# Fitting an antibody Fv to a Vagococcus post-transcriptional regulator

The surface covered by this antibody lay mainly on helices of a post-transcriptional regulator from Vagococcus. One helix near the N terminus presented a tryptophan and a phenylalanine among arginines, while another offered a second tryptophan beside several acidic residues.

Target sequence, possibly one domain of the protein: MTNKLKWREAFLLRHSLKRKLKEFHRAGYLNVVETEMWDYLIEKKWKSSSDKTITEYKNDIKNIVINDFFDYQQLKAQVKNVDSFDFGDIQDLL

Starting Fv: VH: EVQLVESGGNLVQPGGSLRLSCEVSGFSISRYAMSWVRQAPGQGLEWLSIINPYGDIHYAESVKDRFTISRPDSKNTLYLQMNSLRAEDTGTYFCARTPFFPLEEGIVWGQGTTVTVSS VL: DIQMTQSPSSLSASVGDRVTITCQASQDILDALNWYQQKPGKAPKLLIYGASSLHTGVSSKFSGSGSGTHFTLTISSLQPEDIATYYCQQFLDPPLSFGGGTKVEIK

This is the structural model for those sequences.
């Protein structure tokens, strides 16, 4: 079972994501971009969840831990170097 | 560099079928929402269909049940299958990368392909 | 479904004039609105996204404002290269409807 983030839900979360990204940048992680945070949230936090409210999604964004984020980025880089499946299928690793 | 190139536009009789293709480069089609938009000669823009990165699909009521959007796995190509074509389907068809996530960049357009439905 | 009503449908103004185009949504769309410019025979080009954010490479003479149901596009000083049809589009909920367009001409 995979979480299917609906069109409206993704748009409603945009300000929460921008706020969290600014938090990372203020902490010195200037190279982190929005799409990397989305990929992390989708693949690591939301892939196996079925039902969430907008408030629950916003809390997940607010509660991103930077070490967990970078652990995911390292795993993603290892999968790319092993030349495995399309990155869109990274779900198999989580 | 991001590019979207539509093809498959042609002259077709009413009731006929046509498949449009949109080949993309510079990005992975699976990570973005992709849409079809058309414009009848001398008319405004009409949104037709969208598929998001998770396979959620929506259609305009005017084409629902006649048109099918798809993007098979590793081809980096968006398709629009058009069946039961009518004269009012005549126009230029654009594929577009449409914002689904709160990305900085907005919509990116192809150049369009022309469909003519007449007897 | 969300209806987008754009006005005026056409306008004619002098070089250097300030031009304002409006879009009205049939229900609250937050700031989920884009503005496009389309010149004859060409694909549309993005000007403004998210109601007020200027797209990369677009002249700052274009500005967008509004939220909820009422939105405006402003051209601060109309020039011959700005002759085009302008469209708004909401992207909060499918169908991602467009406004009817505003044709801008020079007197």
């Amino acid at each position: 079972m995979t979480n299917k983030l609906k069109w409206r839900e993704a748009f409603l979360l945009r300000h929460s994501l921008k706020r969290k990204l600014k938090e990372f940048h203020r902490a010195g992680y200037l190279n982190v971009v929005e799409t990397e945070m989305w990929d992390y949230l989708i693949e690591k936090k939301w892939k196996s969840s079925s039902d969430k409210t907008i408030t629950e999604y916003k809390n997940d964004i607010k509660n991103i831990v930077i070490n967990d984020f970078f652990d995911y980025q390292q795993l993603k880089a290892q999968v790319k170097n092993v030349d495995s499946f399309d990155f869109g299928d990274i779900q198999d690793l989580l | 560099e991001v590019q979207l190139v539509e093809s498959g536009g042609n002259l077709v009789q009413p009731g006929g079928s046509l498949r449009l293709s949109c080949e993309v480069s510079g990005f992975s089609i699976s990570r973005y929402a992709m849409s079809w938009v058309r414009q009848a000669p001398g008319q405004g823009l009409e949104w037709l269909s969208i598929i998001n990165p998770y396979g959620d699909i929506h259609y305009a009521e005017s084409v629902k049940d006649r048109f099918t959007i798809s993007r098979p796995d590793s081809k980096n190509t968006l398709y629009l299958q058009m069946n039961s074509l009518r004269a009012e389907d005549t126009g230029t068809y654009f594929c577009a990368r449409t914002p689904f996530f709160p990305l900085e960049e907005g919509i990116v357009w192809g150049q369009g392909t022309t469909v003519t439905v007449s007897s | 479904d969300i209806q987008m009503t754009q006005s005026p449908s056409s306008l004619s103004a002098s070089v250097g004039d300030r031009v304002t185009i409006t879009c009205q949504a049939s229900q609250d769309i937050l700031d989920a609105l884009n503005w496009y410019q389309q010149k004859p025979g060409k694909a549309p080009k993005l000007l403004i996204y998210g109601a007020s954010s200027l797209h990369t490479g677009v002249s700052s003479k274009f500005s967008g404002s509004g939220s909820g149901t009422h939105f405006t596009l402003t051209i601060s000083s109309l020039q011959p290269e700005d002759i085009a049809t302008y469209y708004c589009q909401q992207f909060l909920d499918p169908p991602l409807s467009f406004g009817g367009g505003t044709k801008v001409e020079i007197k």

All structures and effects on binding described here were inferred by computation, not observed in experiments. Antibody residues are marked HC (heavy chain) or LC (light chain), and unmarked residues belong to the target. Numbering runs sequentially along each chain and follows no antibody scheme. At each step, a script made substitutions in the parent, meaning the best design so far.

In the starting model, both antibody chains gathered around Trp7, and the LC covered Phe11. Salt bridges joined HC Arg31 to Asp39, LC Asp31 to Arg14, and LC Asp93 to Arg8.

## CDR-H3 and the light chain at the aromatic patch

Step 1 combined HC Pro99Ile and HC Phe101Trp in CDR-H3. The proline only grazed Trp7, while the phenylalanine rested against Trp38. Predicted affinity was essentially unchanged, and the starting design remained the parent. HC Ile99 was just as peripheral as the proline. HC Trp101 reached Ala10 as well as Trp38, but HC Pro102 came away from Arg14, so the larger ring may simply have traded one contact for another.

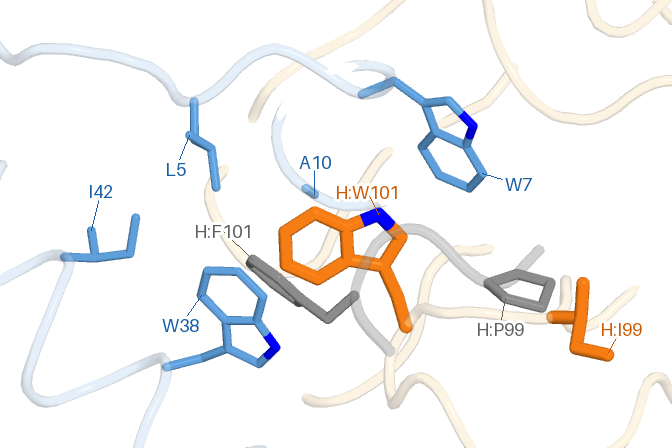
HC Phe101Trp and HC Pro99Ile near Trp7, Ala10 and Trp38, with old side chains in gray, new ones in orange and target residues in blue. These views use one predicted model apiece and draw its polar contacts as dashes; the description keeps to bonds found in a majority of the models.

Step 2 was HC Phe100Tyr, at a ring that lay against Trp7 and Ala10. It was predicted to improve binding greatly and was carried forward. The tyrosine kept both contacts. Elsewhere, HC Tyr54 gained a hydrogen bond to Asp39, and HC Ala33 lost touch with Trp7. The added hydroxyl had no evident partner in this model, so the contacts did not fully explain the size of the gain, although a small resettling of the loops may have contributed.

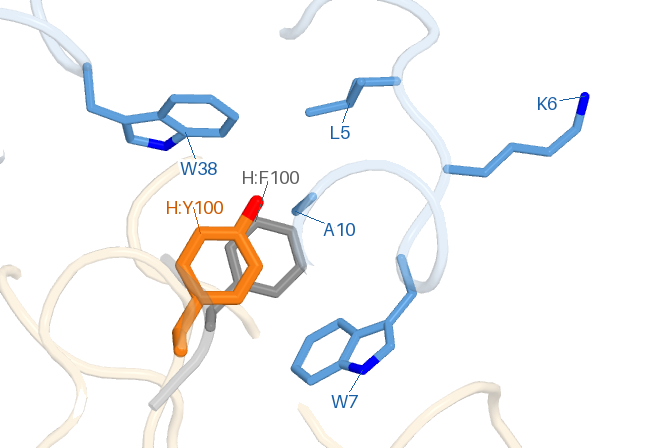
HC Phe100Tyr beside target Trp7, Ala10 and Trp38.

Step 3 paired HC Phe101Pro with LC Leu30Phe in CDR-L1. In this parent, HC Phe101 touched Ala10 and Phe11, and the leucine also met Phe11. Predicted affinity was higher, and both substitutions were kept. HC Pro101 added Trp7 to the old contacts, while LC Phe30 spanned Phe11 and Leu12. HC Tyr54 also reached Glu43 and HC His58 met Trp7, though HC Tyr100 left Ala10. A stiffer loop or broader hydrophobic cover could explain the result, but neither substitution was tested alone.

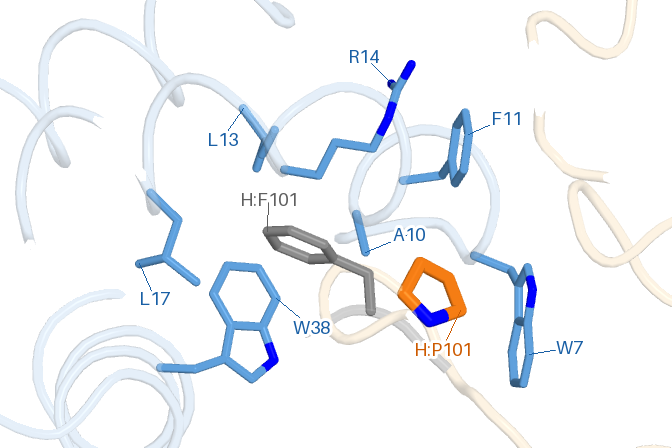
HC Phe101Pro among target Trp7, Ala10, Phe11 and Trp38.

Step 4 introduced LC Leu92Phe and LC Asp93Phe in CDR-L3. The leucine sat against Arg8 and Phe11, and the aspartate by now only brushed Trp7 and Arg8. The pair was expected to hurt badly and was dropped. LC Phe92 kept Phe11 and made a backbone hydrogen bond to Trp7, while LC Phe93 lay against Trp7 and Arg8. However, HC Tyr54 lost its hold on Asp39 and Glu43, and LC Phe30 left Leu12. The bulky rings may have gained local contact at the expense of the wider fit.

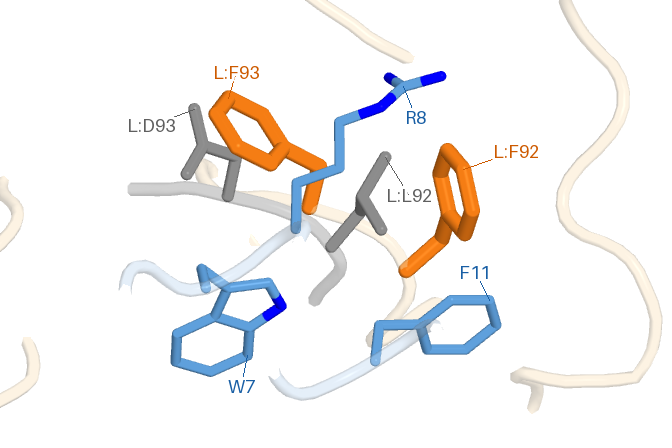
LC Leu92Phe and LC Asp93Phe with target Trp7, Arg8 and Phe11.

## Heavy-chain loops between the acidic helix and the N terminus

Step 5 tried HC Tyr54His in CDR-H2 with HC Pro102Ala. The tyrosine touched Trp38, Ile42 and Glu43 and hydrogen-bonded to Asp39; the proline contacted Ala10, Arg14, Leu17 and Trp38. Predicted affinity was lower, so the parent stood. HC His54 retained only Trp38 and Ile42, and HC Ala102 met only Glu34. Both smaller residues covered less of the target, which a new salt bridge from HC Asp56 to Lys4 apparently could not offset.

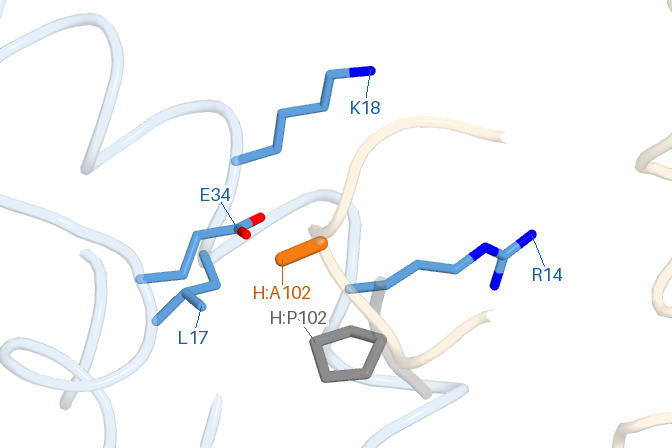
HC Pro102Ala near target Arg14, Leu17 and Glu34, with the old binder superimposed on the new pose.

Step 6 made HC Pro99Leu and LC Ile29Phe. The proline skimmed Trp7, and the isoleucine had no stable contact with the target. These were predicted to impair binding severely and were discarded. Neither new side chain gained a contact. HC Ala33 returned to Trp7, but HC His58 left it, and LC Phe30 lost Phe11. One possibility is that the extra bulk at LC position 29 distorted the loop presenting its neighbor.

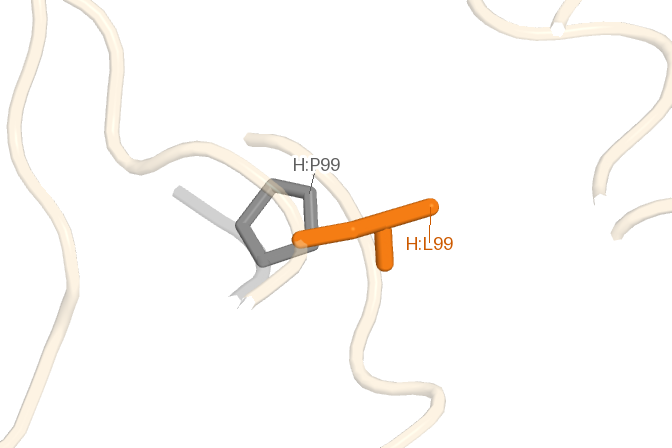
HC Pro99Leu, with no target residue near enough to be drawn.

Step 7 changed the charges in CDR-H2 through HC Asn52Asp and HC Asp56Lys. Neither original residue engaged the target consistently. The combination was expected to help and became the parent. HC Lys56 hydrogen-bonded to Asn3 and to the backbone of Asn3 and Leu5, while HC Asp52 lightly touched Trp7. HC Tyr100 also gained a hydrogen bond to Trp38, and LC Asp93 settled against Arg8. Lysine is a long hydrogen-bond donor, which plausibly suited the exposed carbonyls of the N-terminal loop, though the gain belonged to the pair.

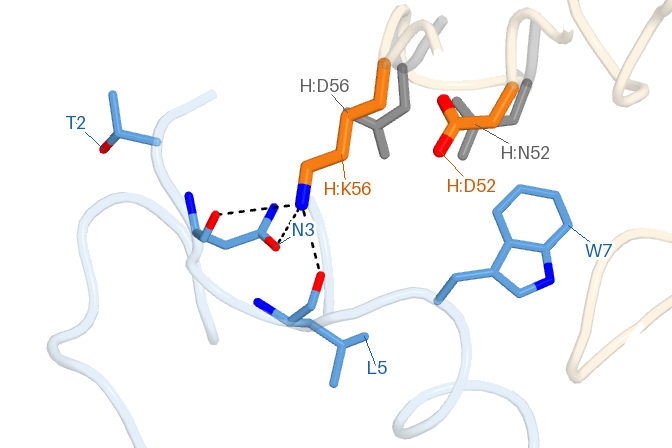
HC Asp56Lys and HC Asn52Asp alongside target Asn3, Leu5 and Trp7.

Step 8, HC Asp52Leu, replaced the new aspartate at the fringe of Trp7. Predicted affinity was much lower, and the aspartate stayed. Leucine made fuller contact with Trp7, but the HC Arg31 salt bridge to Asp39 disappeared, as did the HC Lys56 bond to Leu5 and the HC Tyr54 contact with Trp38. A small polar residue here probably helped to position the surrounding loops.

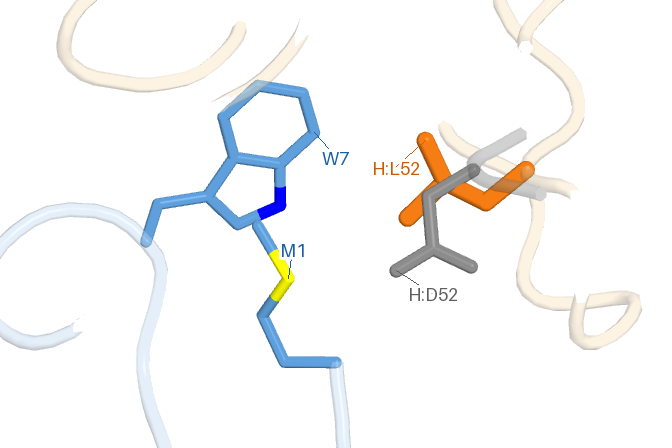
HC Asp52Leu next to target Met1 and Trp7.

Step 9 was HC Arg31Leu in CDR-H1. The arginine formed a salt bridge with Asp39 but also sat near the positive charge of Lys76. The substitution was predicted to impair binding strongly and was not kept. Leucine found no lasting contact, and the pose shifted. HC Ala33 and HC Thr98 moved onto Trp7, while the hydrogen bonds from HC Tyr54 to Asp39 and from HC Tyr100 to Trp38 broke. The salt bridge seemed to be worth more than any relief from repulsion.

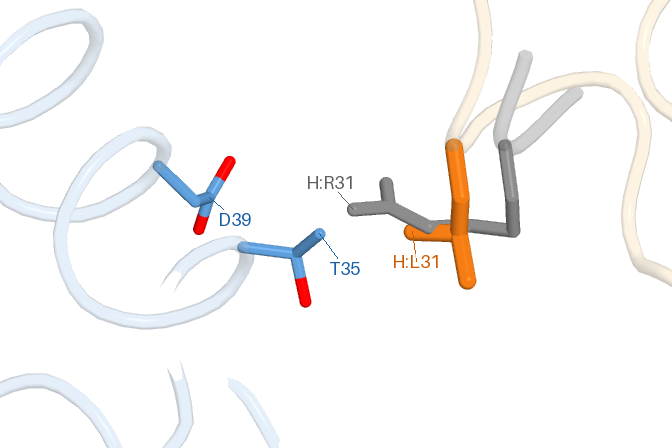
HC Arg31Leu opposite target Thr35 and Asp39.

Step 10 made HC Leu103Asn in CDR-H3, where the leucine leaned on Glu34, Thr35 and Trp38. This was predicted to improve binding and was carried forward. The asparagine itself only grazed Arg14, but HC Asp52 gained a hydrogen bond to Asn3, HC Tyr54 also met Asn3, and HC Ala33 touched Trp7. In exchange, HC Tyr100 lost its bond to Trp38, and HC Pro101 left Trp7 and Phe11. Removing a hydrophobic side chain from a partly polar edge may have let the HC settle toward the N-terminal loop.

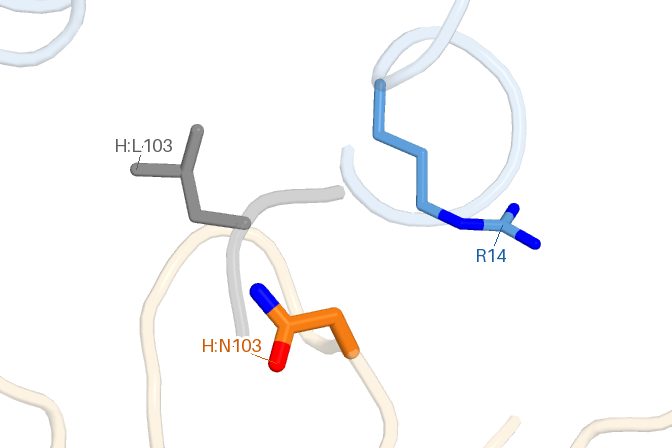
HC Leu103Asn near target Arg14, with the old binder overlaid on the new pose.

Step 11 repeated HC Arg31Leu in the new parent, where the arginine still paired with Asp39 close to Lys76. Predicted affinity was again far lower, and arginine was retained. The leucine did not engage the target, and this time no other contacts changed, which pointed more directly to the lost salt bridge as the cause.

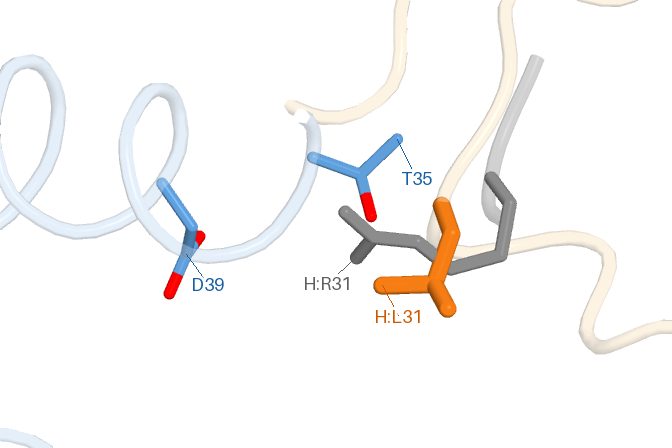
HC Arg31Leu with target Thr35 and Asp39.

## The residues surrounding Trp7

Step 12 combined HC Gly55Leu and HC Tyr100Asn. The glycine made no regular target contact, whereas the tyrosine now hydrogen-bonded to Asn3 and touched Trp7, Ala10 and Ile42. The pair was expected to hurt considerably and was set aside. HC Leu55 found no partner, and HC Asn100 kept only Trp7. The pose shifted, with HC Asp52 and HC Tyr54 both losing Asn3. Removing a ring that spanned both helices was a plausible cause, but replacing a flexible glycine could also have strained CDR-H2.

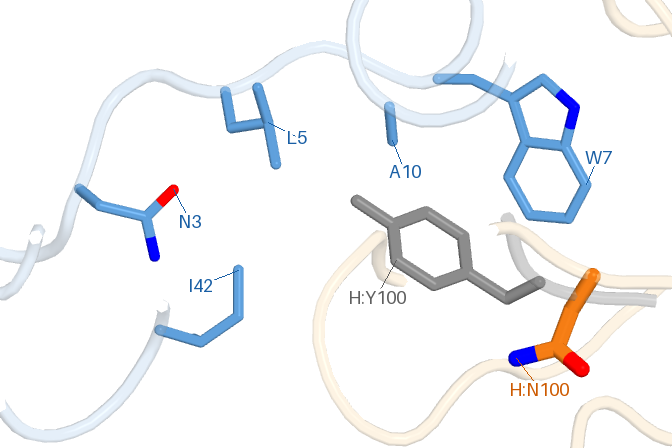
HC Tyr100Asn amid target Asn3, Trp7, Ala10 and Ile42.

Step 13 brought in HC Ile50Tyr and LC Gln27Trp. The isoleucine lay against Trp7, and the glutamine had only glancing contact with Arg8. Predicted affinity was much lower, leaving the parent in place. Neither larger residue found a new partner. HC Pro102 moved from Trp7 toward Glu34, Thr35 and Trp38, HC Tyr100 lost Ile42, and HC Tyr54 lost its bond to the Asp39 backbone. The new tyrosine may have crowded the space around Trp7.

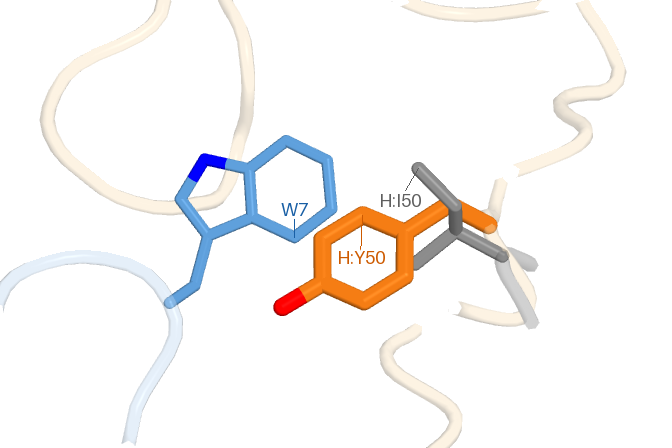
HC Ile50Tyr beside target Trp7.

Step 14 tested HC Pro102Leu with LC Phe91Val. The proline nestled against Trp7, Ala10 and Phe11, while the phenylalanine touched Phe11 and bonded to Trp7 through its backbone. Together the substitutions were predicted to impair binding sharply, and neither was kept. HC Leu102 merely brushed Phe11 and Arg14. LC Val91 preserved the backbone bond but lost Phe11, and CDR-H2 gave up contacts with Asn3. Both changes probably loosened the fit over the aromatic patch.

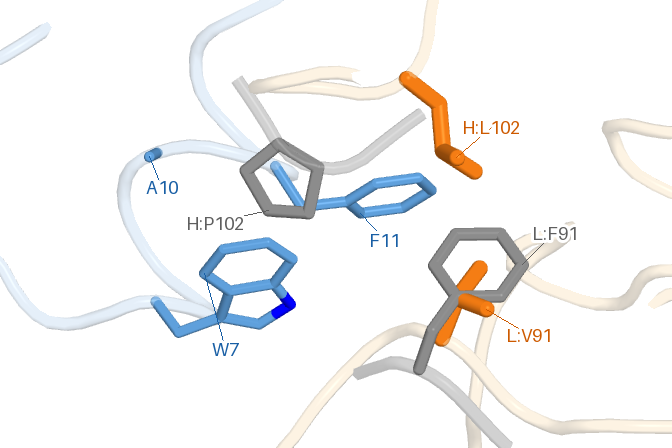
HC Pro102Leu and LC Phe91Val around target Trp7, Ala10 and Phe11.

## CDR-H2 at Asn3 and Asp39

Step 15 joined HC Lys56Ile to LC Asp93Gln. The lysine lay along Asn3 and bonded to the backbone of Asn3 and Leu5, and the aspartate rested on Arg8. These were expected to hurt, so the parent was unchanged. LC Gln93 hydrogen-bonded to Arg8, but HC Ile56 touched only Lys4, and HC Asp52, HC Tyr54 and HC Tyr100 all lost Asn3. An isoleucine side chain cannot donate hydrogen bonds, which may have released the N-terminal loop.

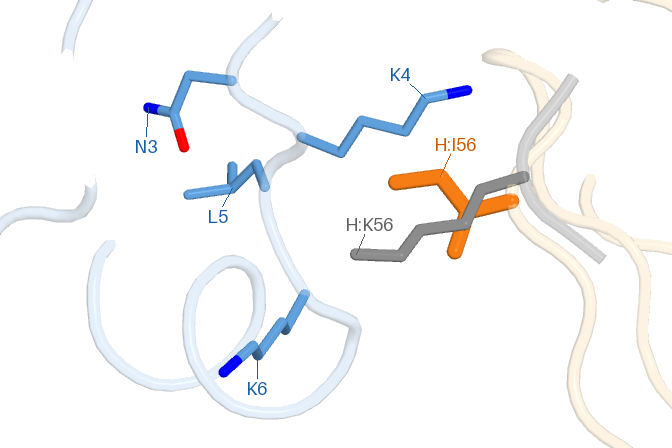
HC Lys56Ile by target Asn3, Lys4 and Leu5.

Step 16 was HC Tyr54Lys. The tyrosine contacted Asn3, Asp39, Ile42 and Glu43, with hydrogen bonds to both the side chain and backbone of Asp39. Predicted affinity was far lower, and tyrosine stayed. Lysine kept Ile42 and formed a salt bridge with Glu43, but the Asp39 bonds vanished, and HC Asp52 and HC Lys56 let go of Asn3. A complementary charge apparently could not replace a ring that linked the helix and the loop.

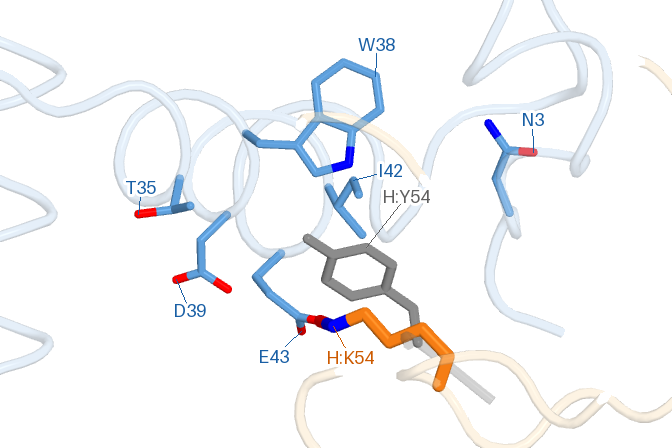
HC Tyr54Lys with target Asn3, Asp39, Ile42 and Glu43.

## The whole interface

The best design came from step 10 and carried HC Asn52Asp, HC Asp56Lys, HC Phe100Tyr, HC Phe101Pro, HC Leu103Asn and LC Leu30Phe. Its predicted affinity was much higher than that of the starting Fv, and its interface was modelled with confidence.

Final Fv: VH: EVQLVESGGNLVQPGGSLRLSCEVSGFSISRYAMSWVRQAPGQGLEWLSIIDPYGKIHYAESVKDRFTISRPDSKNTLYLQMNSLRAEDTGTYFCARTPYPPNEEGIVWGQGTTVTVSS VL: DIQMTQSPSSLSASVGDRVTITCQASQDIFDALNWYQQKPGKAPKLLIYGASSLHTGVSSKFSGSGSGTHFTLTISSLQPEDIATYYCQQFLDPPLSFGGGTKVEIK

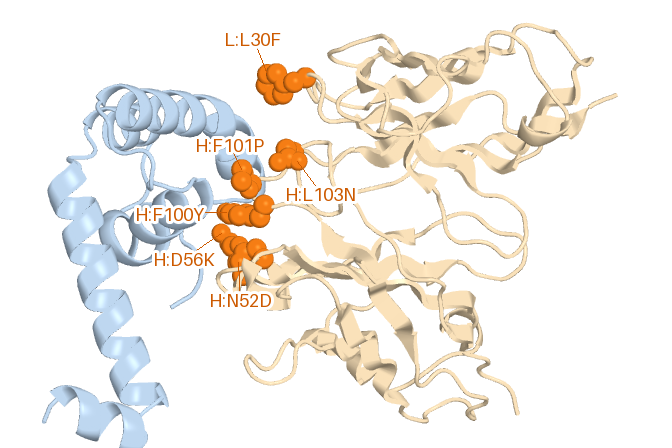
The final complex, with the target in pale blue, the binder in pale orange and side chains that differ from the start as orange spheres.

The predictions favored close hydrophobic cover over Trp7, Ala10 and Phe11. Tyrosine at HC 100 gave the clearest gain from a single substitution. It worked alongside prolines at HC 101 and 102, isoleucine at HC 50, and phenylalanines at LC 30 and 91, all of which were tested only in paired changes.

Around that core, the models preferred specific polar partners. These were arginine at HC 31 and tyrosine at HC 54 for Asp39, and aspartate at HC 52 with lysine at HC 56 for the N-terminal loop. Asparagine was favored over leucine at HC 103, while HC Glu104 and LC Asp31 paired with Arg14 in the final model.

The predictions argued against aliphatic replacements at HC 31, 52 and, less certainly, 56. They also disfavored designs that removed the tyrosines at HC 54 or 100, or added rings near Trp7 at HC 50 or LC 92 and 93. A new local contact tended not to pay when it cost the binder its hold on Asp39 or Asn3.